A binder for this site has to cover small hydrophobic patches without stranding the polar groups between them. The target, a fasciclin domain-containing protein from Streptomycetaceae, offers a mostly helical surface where leucine, valine and proline lie among serine, glutamine and charged residues. Burying the first group is generally favorable, while burying the second is costly unless new hydrogen bonds replace those made with water.

Target sequence: MFGPGCPSVSQKADTVKDKVTEAAAAYPQLSQLVSAAVRAGLNGTLDGKSHITVFAPNDQAFQKVTASQLTSLLKNQGELKKVLTYHVVDKQITPDELSHGSFTTVEGSKLTTSGSGSDFKVNGKASVVCGDIKAANATIYVVDAVLRPPSS

Starting minibinder, 94 residues: DDSEEEERYEAARAIVEFYLSNVKVYDRLIKRNGSREFLVAFVQNFANFLKRVEDPDELRDMLEVLRENGDRFDDDIYRAFIRAVREEERRRRR

Folding the sequences together gives this model.
């Protein structure tokens, strides 16, 4: 686990035995992501997968989404699901692979990663603020922006 | 126009239900793990969203939605959400 946005020592959660949705729910700062995944009906699907990566926007990332954008997503379950599955890759991505990566998401479009050490970006814009959080079926990288799939 | 008001109210309902649903989703974790940290986060997330709402009529609609859902949640959490809306209304009048 690395990055400036990781929980303090006093807030450690033992998530290695939990499936990805419960692992994410152990962090208060991921609460909006968890609610969005449940609203989209994705929690069972994600928990049933093996060896995935989730790029998890934290609550601060959701603050960058305008009120009208959030309202639109919440009223359009298909679009919410599309946006959320863009954050998921069907392999466990190691920190070493983040330095120069291109991965096809569950949504179907690609995302790219770049950086070095503990300083990584997704799509050249979203920063990884806490990386390599382990769950039973997933690796989680916390990001500071909600990732948007490319427009067709 | 009546259809625009209905759409605004349904948007307010979607938002309020989204932020209130955290309480149900995390109920087991709240009780097990010394729940204040989660409750503070849920209320703060809602309060931060309210600062970004441009239309004051939307704040009023959210207050109305909160009144209608009062029997589904712990009174203390529900009151904190109502207080968040009223505090934002007061902040805008300063």
């Amino acid at each position: 686990m690395f990055g400036p946005g990781c929980p303090s020592v006093s807030q450690k959660a033992d998530t290695v035995k939990d499936k990805v949705t419960e692992a994410a729910a152990a962090y208060p700062q991921l609460s909006q992501l968890v609610s969005a995944a449940v609203r989209a009906g994705l929690n069972g699907t994600l928990d049933g997968k093996s060896h995935i990566t989730v790029f998890a926007p934290n609550d601060q990332a959701f603050q960058k989404v305008t009120a009208s954008q959030l309202t639109s997503l919440l009223k359009n379950q298909g679009e919410l699901k599309k946006v959320l599955t863009y954050h998921v890759v069907d392999k466990q991505i190691t920190p070493d692979e983040l330095s120069h990566g291109s991965f096809t998401t569950v949504e179907g479009s690609k995302l790219t990663t770049s950086g070095s050490g503990s300083d990584f970006k997704v799509n050249g814009k979203a920063s990884v603020v806490c990386g390599d959080i382990k769950a039973a079926n997933a690796t989680i990288y916390v990001v500071d922006a909600v990732l948007r799939p490319p427009s067709s | 126009d009546d259809s625009e008001e209905e759409e605004r109210y349904e948007a307010a309902r979607a938002i309020v239900e989204f932020y209130l649903s955290n309480v149900k989703v995390y109920d087991r974790l709240i009780k097990r793990n010394g729940s204040r940290e989660f409750l503070v986060a849920f209320v703060q997330n809602f309060a931060n969203f309210l600062k970004r709402v441009e239309d004051p009529d939307e704040l009023r609609d959210m207050l109305e939605v909160l009144r209608e859902n009062g029997d589904r949640f712990d009174d203390d959490i529900y009151r904190a959400f109502i207080r968040a809306v009223r505090e934002e209304e007061r902040r805008r009048r300063r």

Nothing was measured in a lab, so every structure and outcome here is a computed prediction.

The starting binder met the target with two helices. On helix 1, I15, F18 and Y19 gathered around target L70, while N22 hydrogen-bonded to target S31 and S35. On helix 2, F38 and A41 lay against target P28, N45 bonded to target S31 and D59, and R52 reached the backbone of target V65. Each variant added two binder mutations to the parent sequence, meaning the best design up to that point.

S21E in helix 1 and N48A in helix 2 were predicted to be neutral together. Serine 21 had only grazed target S35, and glutamate did little more, brushing S35 and V38. Alanine 48 still rested on target Q63, suggesting that this contact did not need the asparagine's amide. Neither mutation was kept.

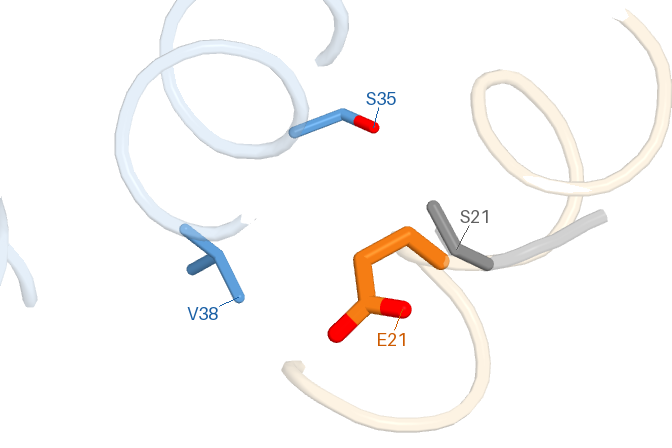
Binder S21E beside target S35 and V38, with the old side chain in gray, the new one in orange and target residues in blue. These views use one predicted model apiece and draw its polar contacts as dashes; the text counts only contacts that most of the models share.

With N45Q and R52F, both in helix 2, the modelled interface deteriorated sharply. Glutamine kept the hydrogen bonds to target S31 and D59 but no longer lay against Q32. Phenylalanine, whose ring cannot replace arginine's hydrogen bond to target V65, found no stable partner. Binder I15 and Y19 also lost contact with target L70, so the disturbance reached the other helix.

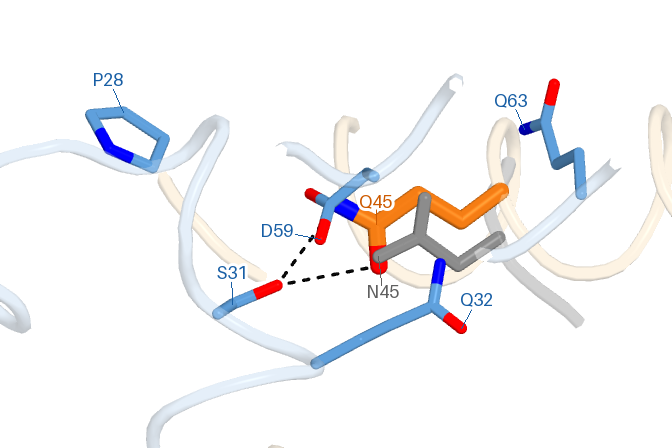
Binder N45Q among target P28, S31, Q32, D59 and Q63.

The variant carrying S21W and R52L ranked lower than the parent sequence. For all its size, tryptophan only skimmed target S35 and R39. Leucine 52 gave up the bond to target V65 and most of the contact with Q63. Elsewhere, binder I15 came away from target L70 and T71, and binder N22 lost its bond to the target S31 backbone. Either mutation could have been responsible.

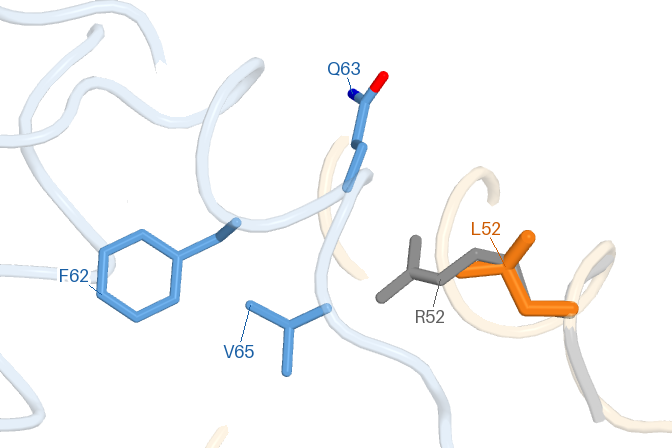
Binder R52L near target F62, Q63 and V65.

I15M in helix 1, paired with V53I in the loop after helix 2, made a much poorer predicted binder. Isoleucine 15 had covered target L70 and T71, whereas methionine lay on T71 and L74. Position 53 lost its faint touch on target A67. Methionine is hydrophobic too, so isoleucine's branched shape may matter here, although the loop mutation could share the blame.

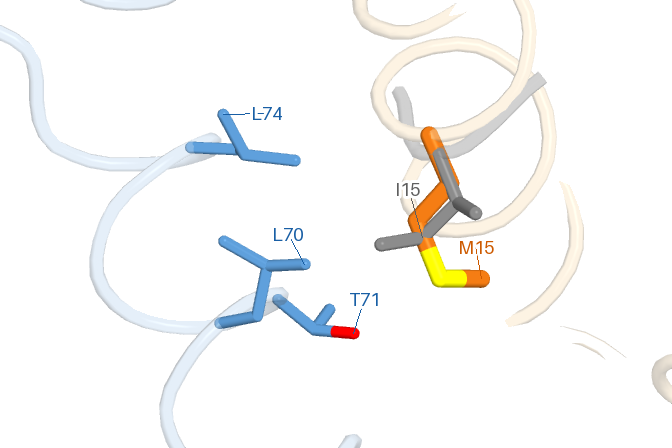
Binder I15M with target L70, T71 and L74.

Y26W in helix 1 and R52Q left the ranking about where it was, and the parent sequence stayed. Neither aromatic residue at 26 held a consistent target contact. Glutamine 52 made only glancing contacts with target Q63 and V65 through A67. Arginine's hydrogen bond therefore seemed dispensable in this pairing, perhaps because another long, polar side chain suited the same surroundings.

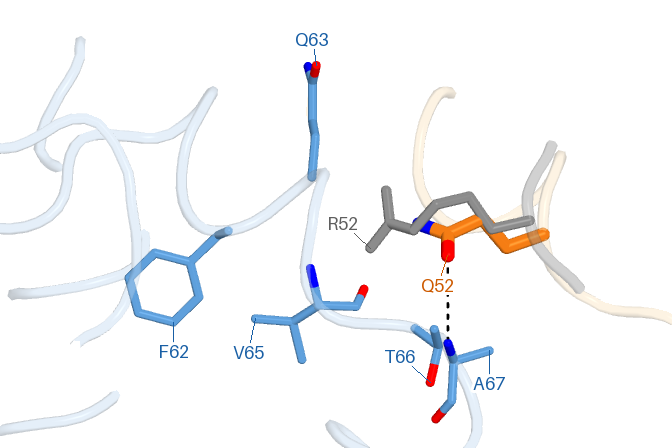
Binder R52Q alongside target F62, Q63, V65, T66 and A67.

Combining I15Q with L29I, farther along helix 1, was predicted to be deleterious. Glutamine hydrogen-bonded to target T71 but abandoned the packing against L70 and T71, plausibly a poor trade beside a leucine. Isoleucine 29 lost the contact with target A25, and binder N22 again lost its bond to target S31.

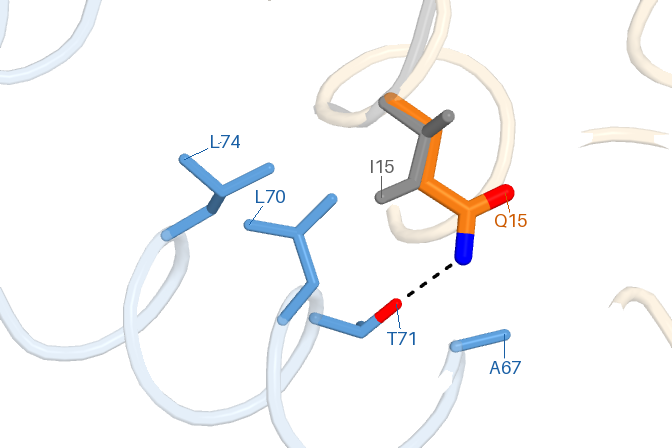
Binder I15Q facing target A67, L70, T71 and L74.

A11D and N22G, both in helix 1, gave a comparable predicted binder and were not carried forward. Alanine 11 had scarcely reached target T71 and K75, while aspartate met both and formed a salt bridge with the lysine. Glycine 22 lost the hydrogen bonds to target S31 and S35. A gain may have offset a loss, or both changes may have mattered little.

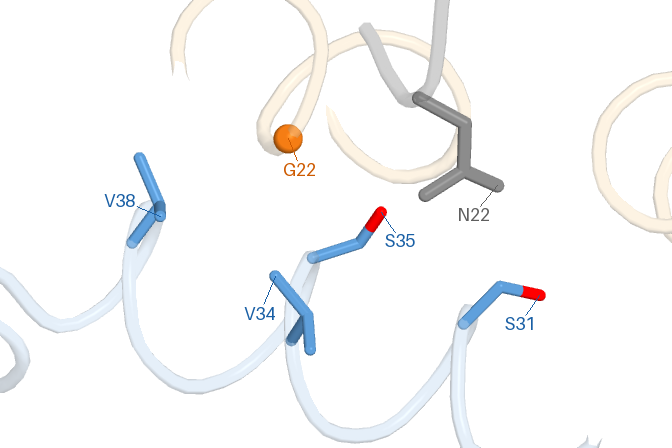
Binder N22G next to target S31, V34, S35 and V38.

The modelled interface held about level with R32E in a loop and F38Y in helix 2, so the parent sequence was retained. Binder position 32 had no lasting target contact with either charge. Tyrosine 38 lost the contact with target A26 but stayed on P28. Aromatic rings often sit well against proline, which may explain the tolerance.

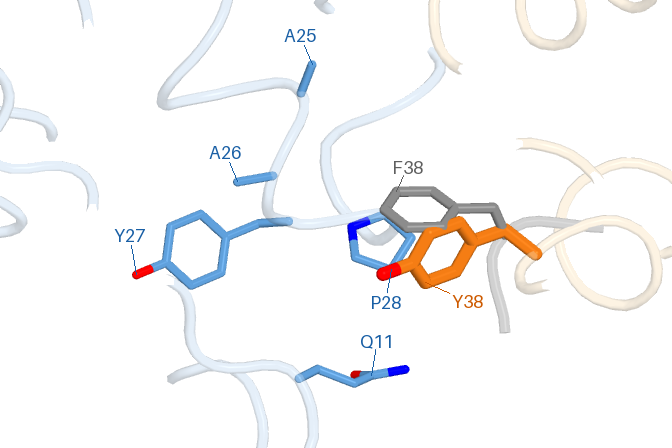
Binder F38Y with target Q11 and A25 through P28.

I15N together with F38W ranked far lower. Like glutamine before it, asparagine 15 exchanged nonpolar packing for a hydrogen bond to target T71, and the bond from binder N22 to target S31 disappeared. Tryptophan spread over target A26, Y27 and P28, and binder L29 picked up target T21. The earlier results make position 15 the likelier culprit, though a cost from the larger ring cannot be excluded.

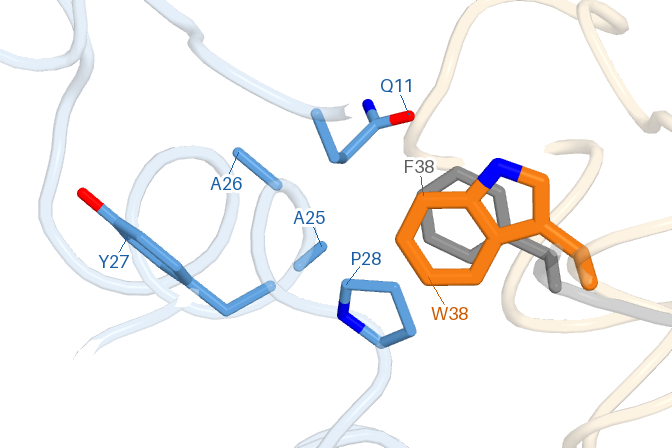
Binder F38W with target Q11, A25, A26, Y27 and P28.

Two helix 1 mutations, E7Q and Y26I, were predicted to be strongly deleterious in combination. Glutamine 7 removed a negative charge and a marginal contact with target K75, while position 26 had no regular target partner before or after. These local contacts hardly explain so large a drop. The helix may have shifted: binder F18 gained target R39 and binder S21 gained target S35 and V38, while binder I15, Y19 and V25 lost target T71, L70 and V38, respectively.

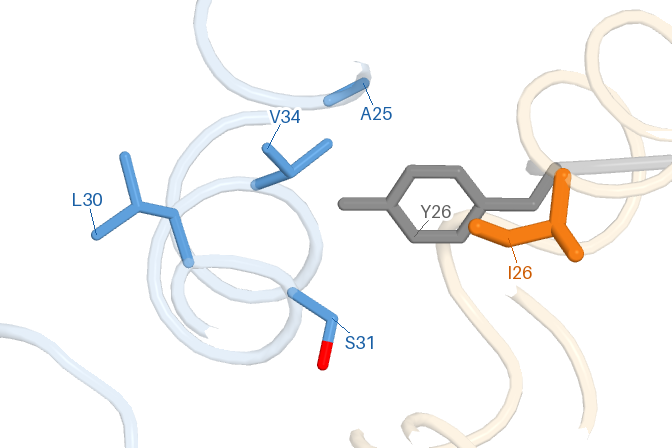
Binder Y26I near target A25, L30, S31 and V34.

Y26K with R52S produced a poorer predicted binder. Lysine, like tyrosine, did not engage the target. Serine 52 merely brushed target A67, apparently too short to reach Q63 and V65. That loss could account for the result, as could removing a ring at 26 that might support the binder's own fold.

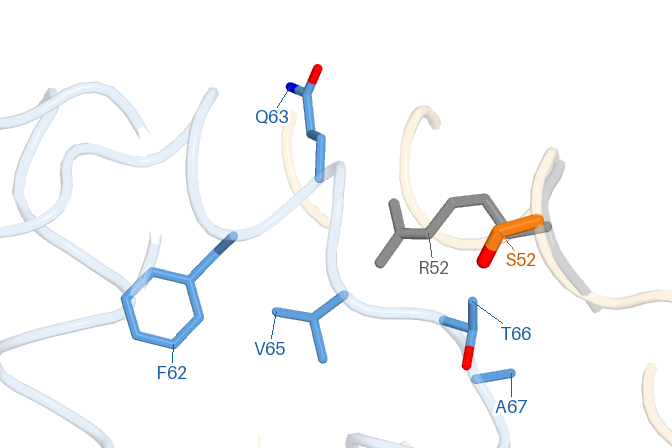
Binder R52S beside target F62, Q63, V65, T66 and A67.

When R52Y was joined by E58F in helix 3, the modelled interface deteriorated. Tyrosine replaced arginine's hold on target Q63 and V65 with a light touch on A67, and binder I15 slipped off target T71. Position 58 made no persistent target contact in either form. As with phenylalanine, a rigid ring seemed a poor substitute for a flexible polar chain at 52.

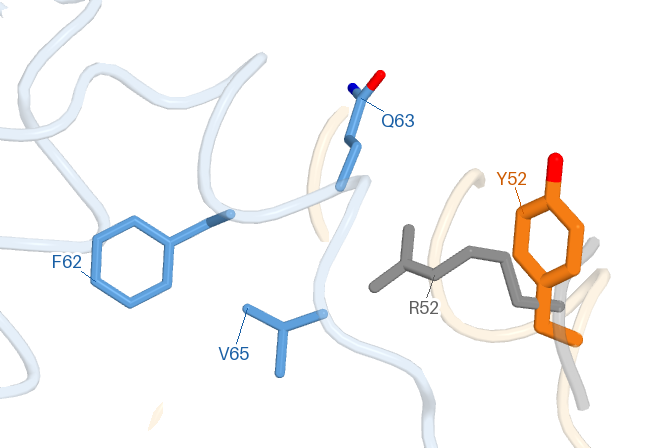
Binder R52Y and target F62, Q63 and V65.

A11W plus I15N was a far poorer predicted binder than the parent sequence. Tryptophan settled against target T71, which alanine had only grazed. Asparagine repeated its earlier behavior, bonding to target T71 and leaving L70, and binder N22 once more lost its bond to target S31. Hydrophobic bulk one helical turn away apparently could not stand in for isoleucine.

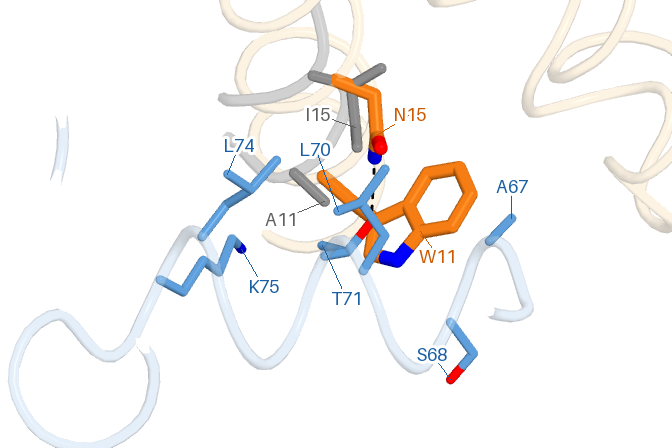
Binder I15N and A11W with target A67, S68, L70, T71, L74 and K75.

With A11G and I30K, the latter in the loop after helix 1, the modelled interface improved. The contacts do not explain why: glycine skimmed target T71 and K75 just as alanine had, and neither residue at 30 held on to the target. Lysine may suit a loop better or offer a favorable long-range charge, but that is conjecture. Both mutations entered the parent sequence.

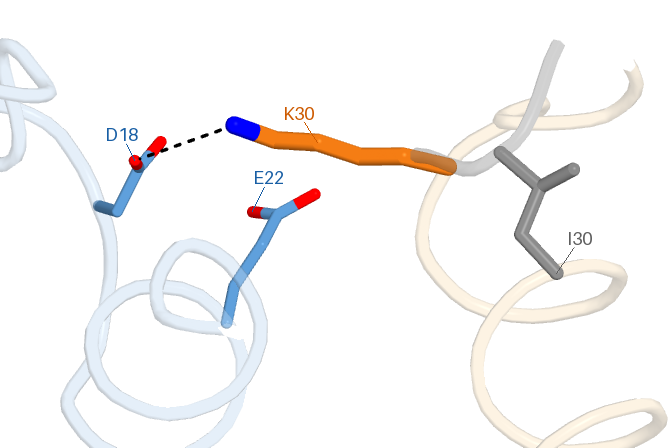
Binder I30K with target D18 and E22, the old binder overlaid on the new pose.

E37D and N45S, both shortening helix 2 side chains, ranked lower than this new parent sequence. Aspartate gained a hydrogen bond to target Q11, which glutamate had only lightly touched in the parent. Asparagine 45 had been bonding to target S31, Q32 and D59, whereas serine kept only the D59 bond and lost the packing. The thinner polar network is the more likely cause.

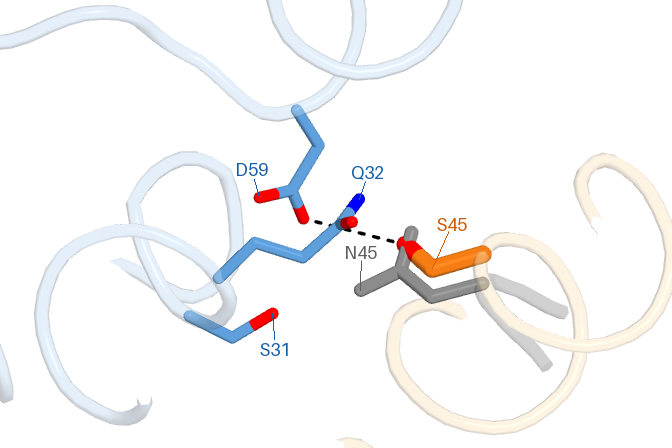
Binder N45S opposite target S31, Q32 and D59.

S21I and N48S were jointly predicted to be beneficial. Serine 21 had hydrogen-bonded to target S35 in the parent, and isoleucine instead nestled against S35, V38 and R39. Its compact hydrocarbon plausibly suited the valine and the arginine's nonpolar stem, a patch that glutamate and tryptophan had only skimmed. Position 48 stayed marginal at target Q63, which points toward S21I without isolating it. The backbone of binder E7 also gained a bond to target K75, while binder N45 lost its bonds to target S31 and Q32. This variant became the parent sequence.

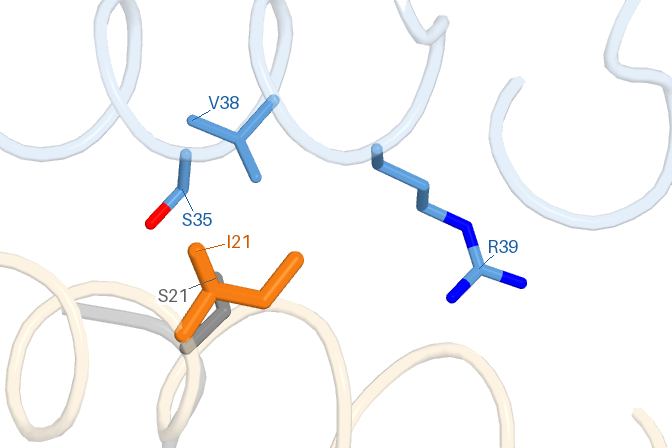
Binder S21I with target S35, V38 and R39.

K24L in helix 1, combined with N45S, gave a poorer predicted binder. Neither residue at 24 made a stable target contact. Asparagine 45 had lain against target Q32 and D59 and bonded to D59, while serine made only a bond to Q32. Serine had now fared worse with two different partner mutations, suggesting that it is too small to span this polar patch.

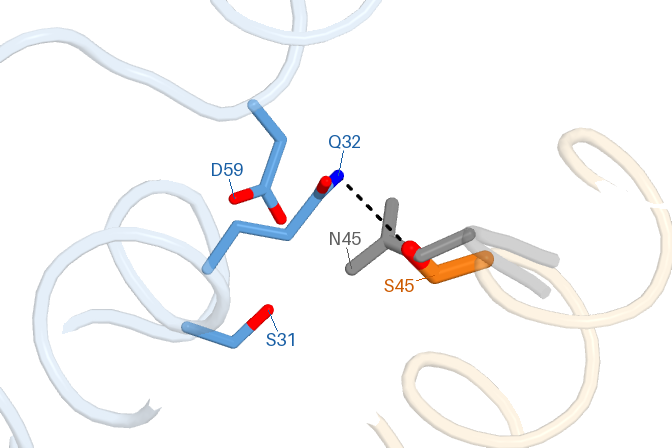
Binder N45S with target S31, Q32 and D59.

The best design carried A11G, S21I, I30K and N48S. It ranked far higher than the starting design, and its interface was predicted with confidence.

Final sequence: DDSEEEERYEGARAIVEFYLINVKVYDRLKKRNGSREFLVAFVQNFASFLKRVEDPDELRDMLEVLRENGDRFDDDIYRAFIRAVREEERRRRR

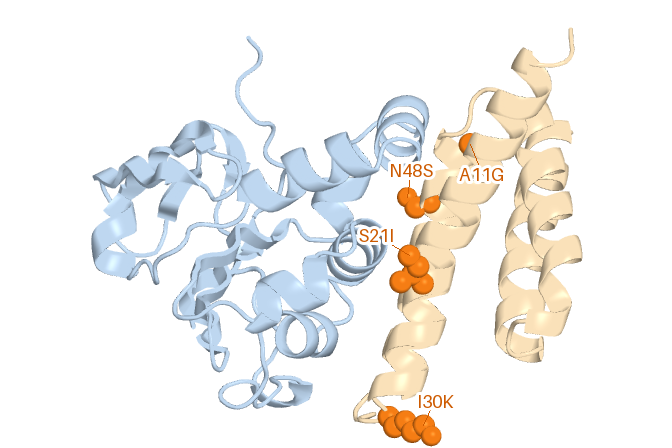
The whole final complex, with the target in pale blue, the binder in pale orange and side chains that differ from the start as orange spheres.

For this target, the predictions favor hydrophobic side chains of the right shape along binder helix 1: isoleucine at 15 against target L70 and T71, and isoleucine at 21 against target S35, V38 and R39. Between them, binder F18 covered target Q32, S35, A36 and L74, and binder Y19 bonded to target Q32, though neither was varied. Binder E7 and E17 added salt bridges to target K75 and R39.

On helix 2, the predictions favor phenylalanine or tyrosine at 38 over target P28, asparagine at 45 beside target Q32 and D59, and a long polar residue, arginine or glutamine, at 52 near target Q63 and V65. Because mutations came in pairs, each preference remains an inference. The changes to avoid are those that accompanied poorer predicted binding: methionine or an amide at 15, a longer or shorter side chain at 45, a short, hydrophobic or aromatic residue at 52, and loss of the aromatic ring at 26.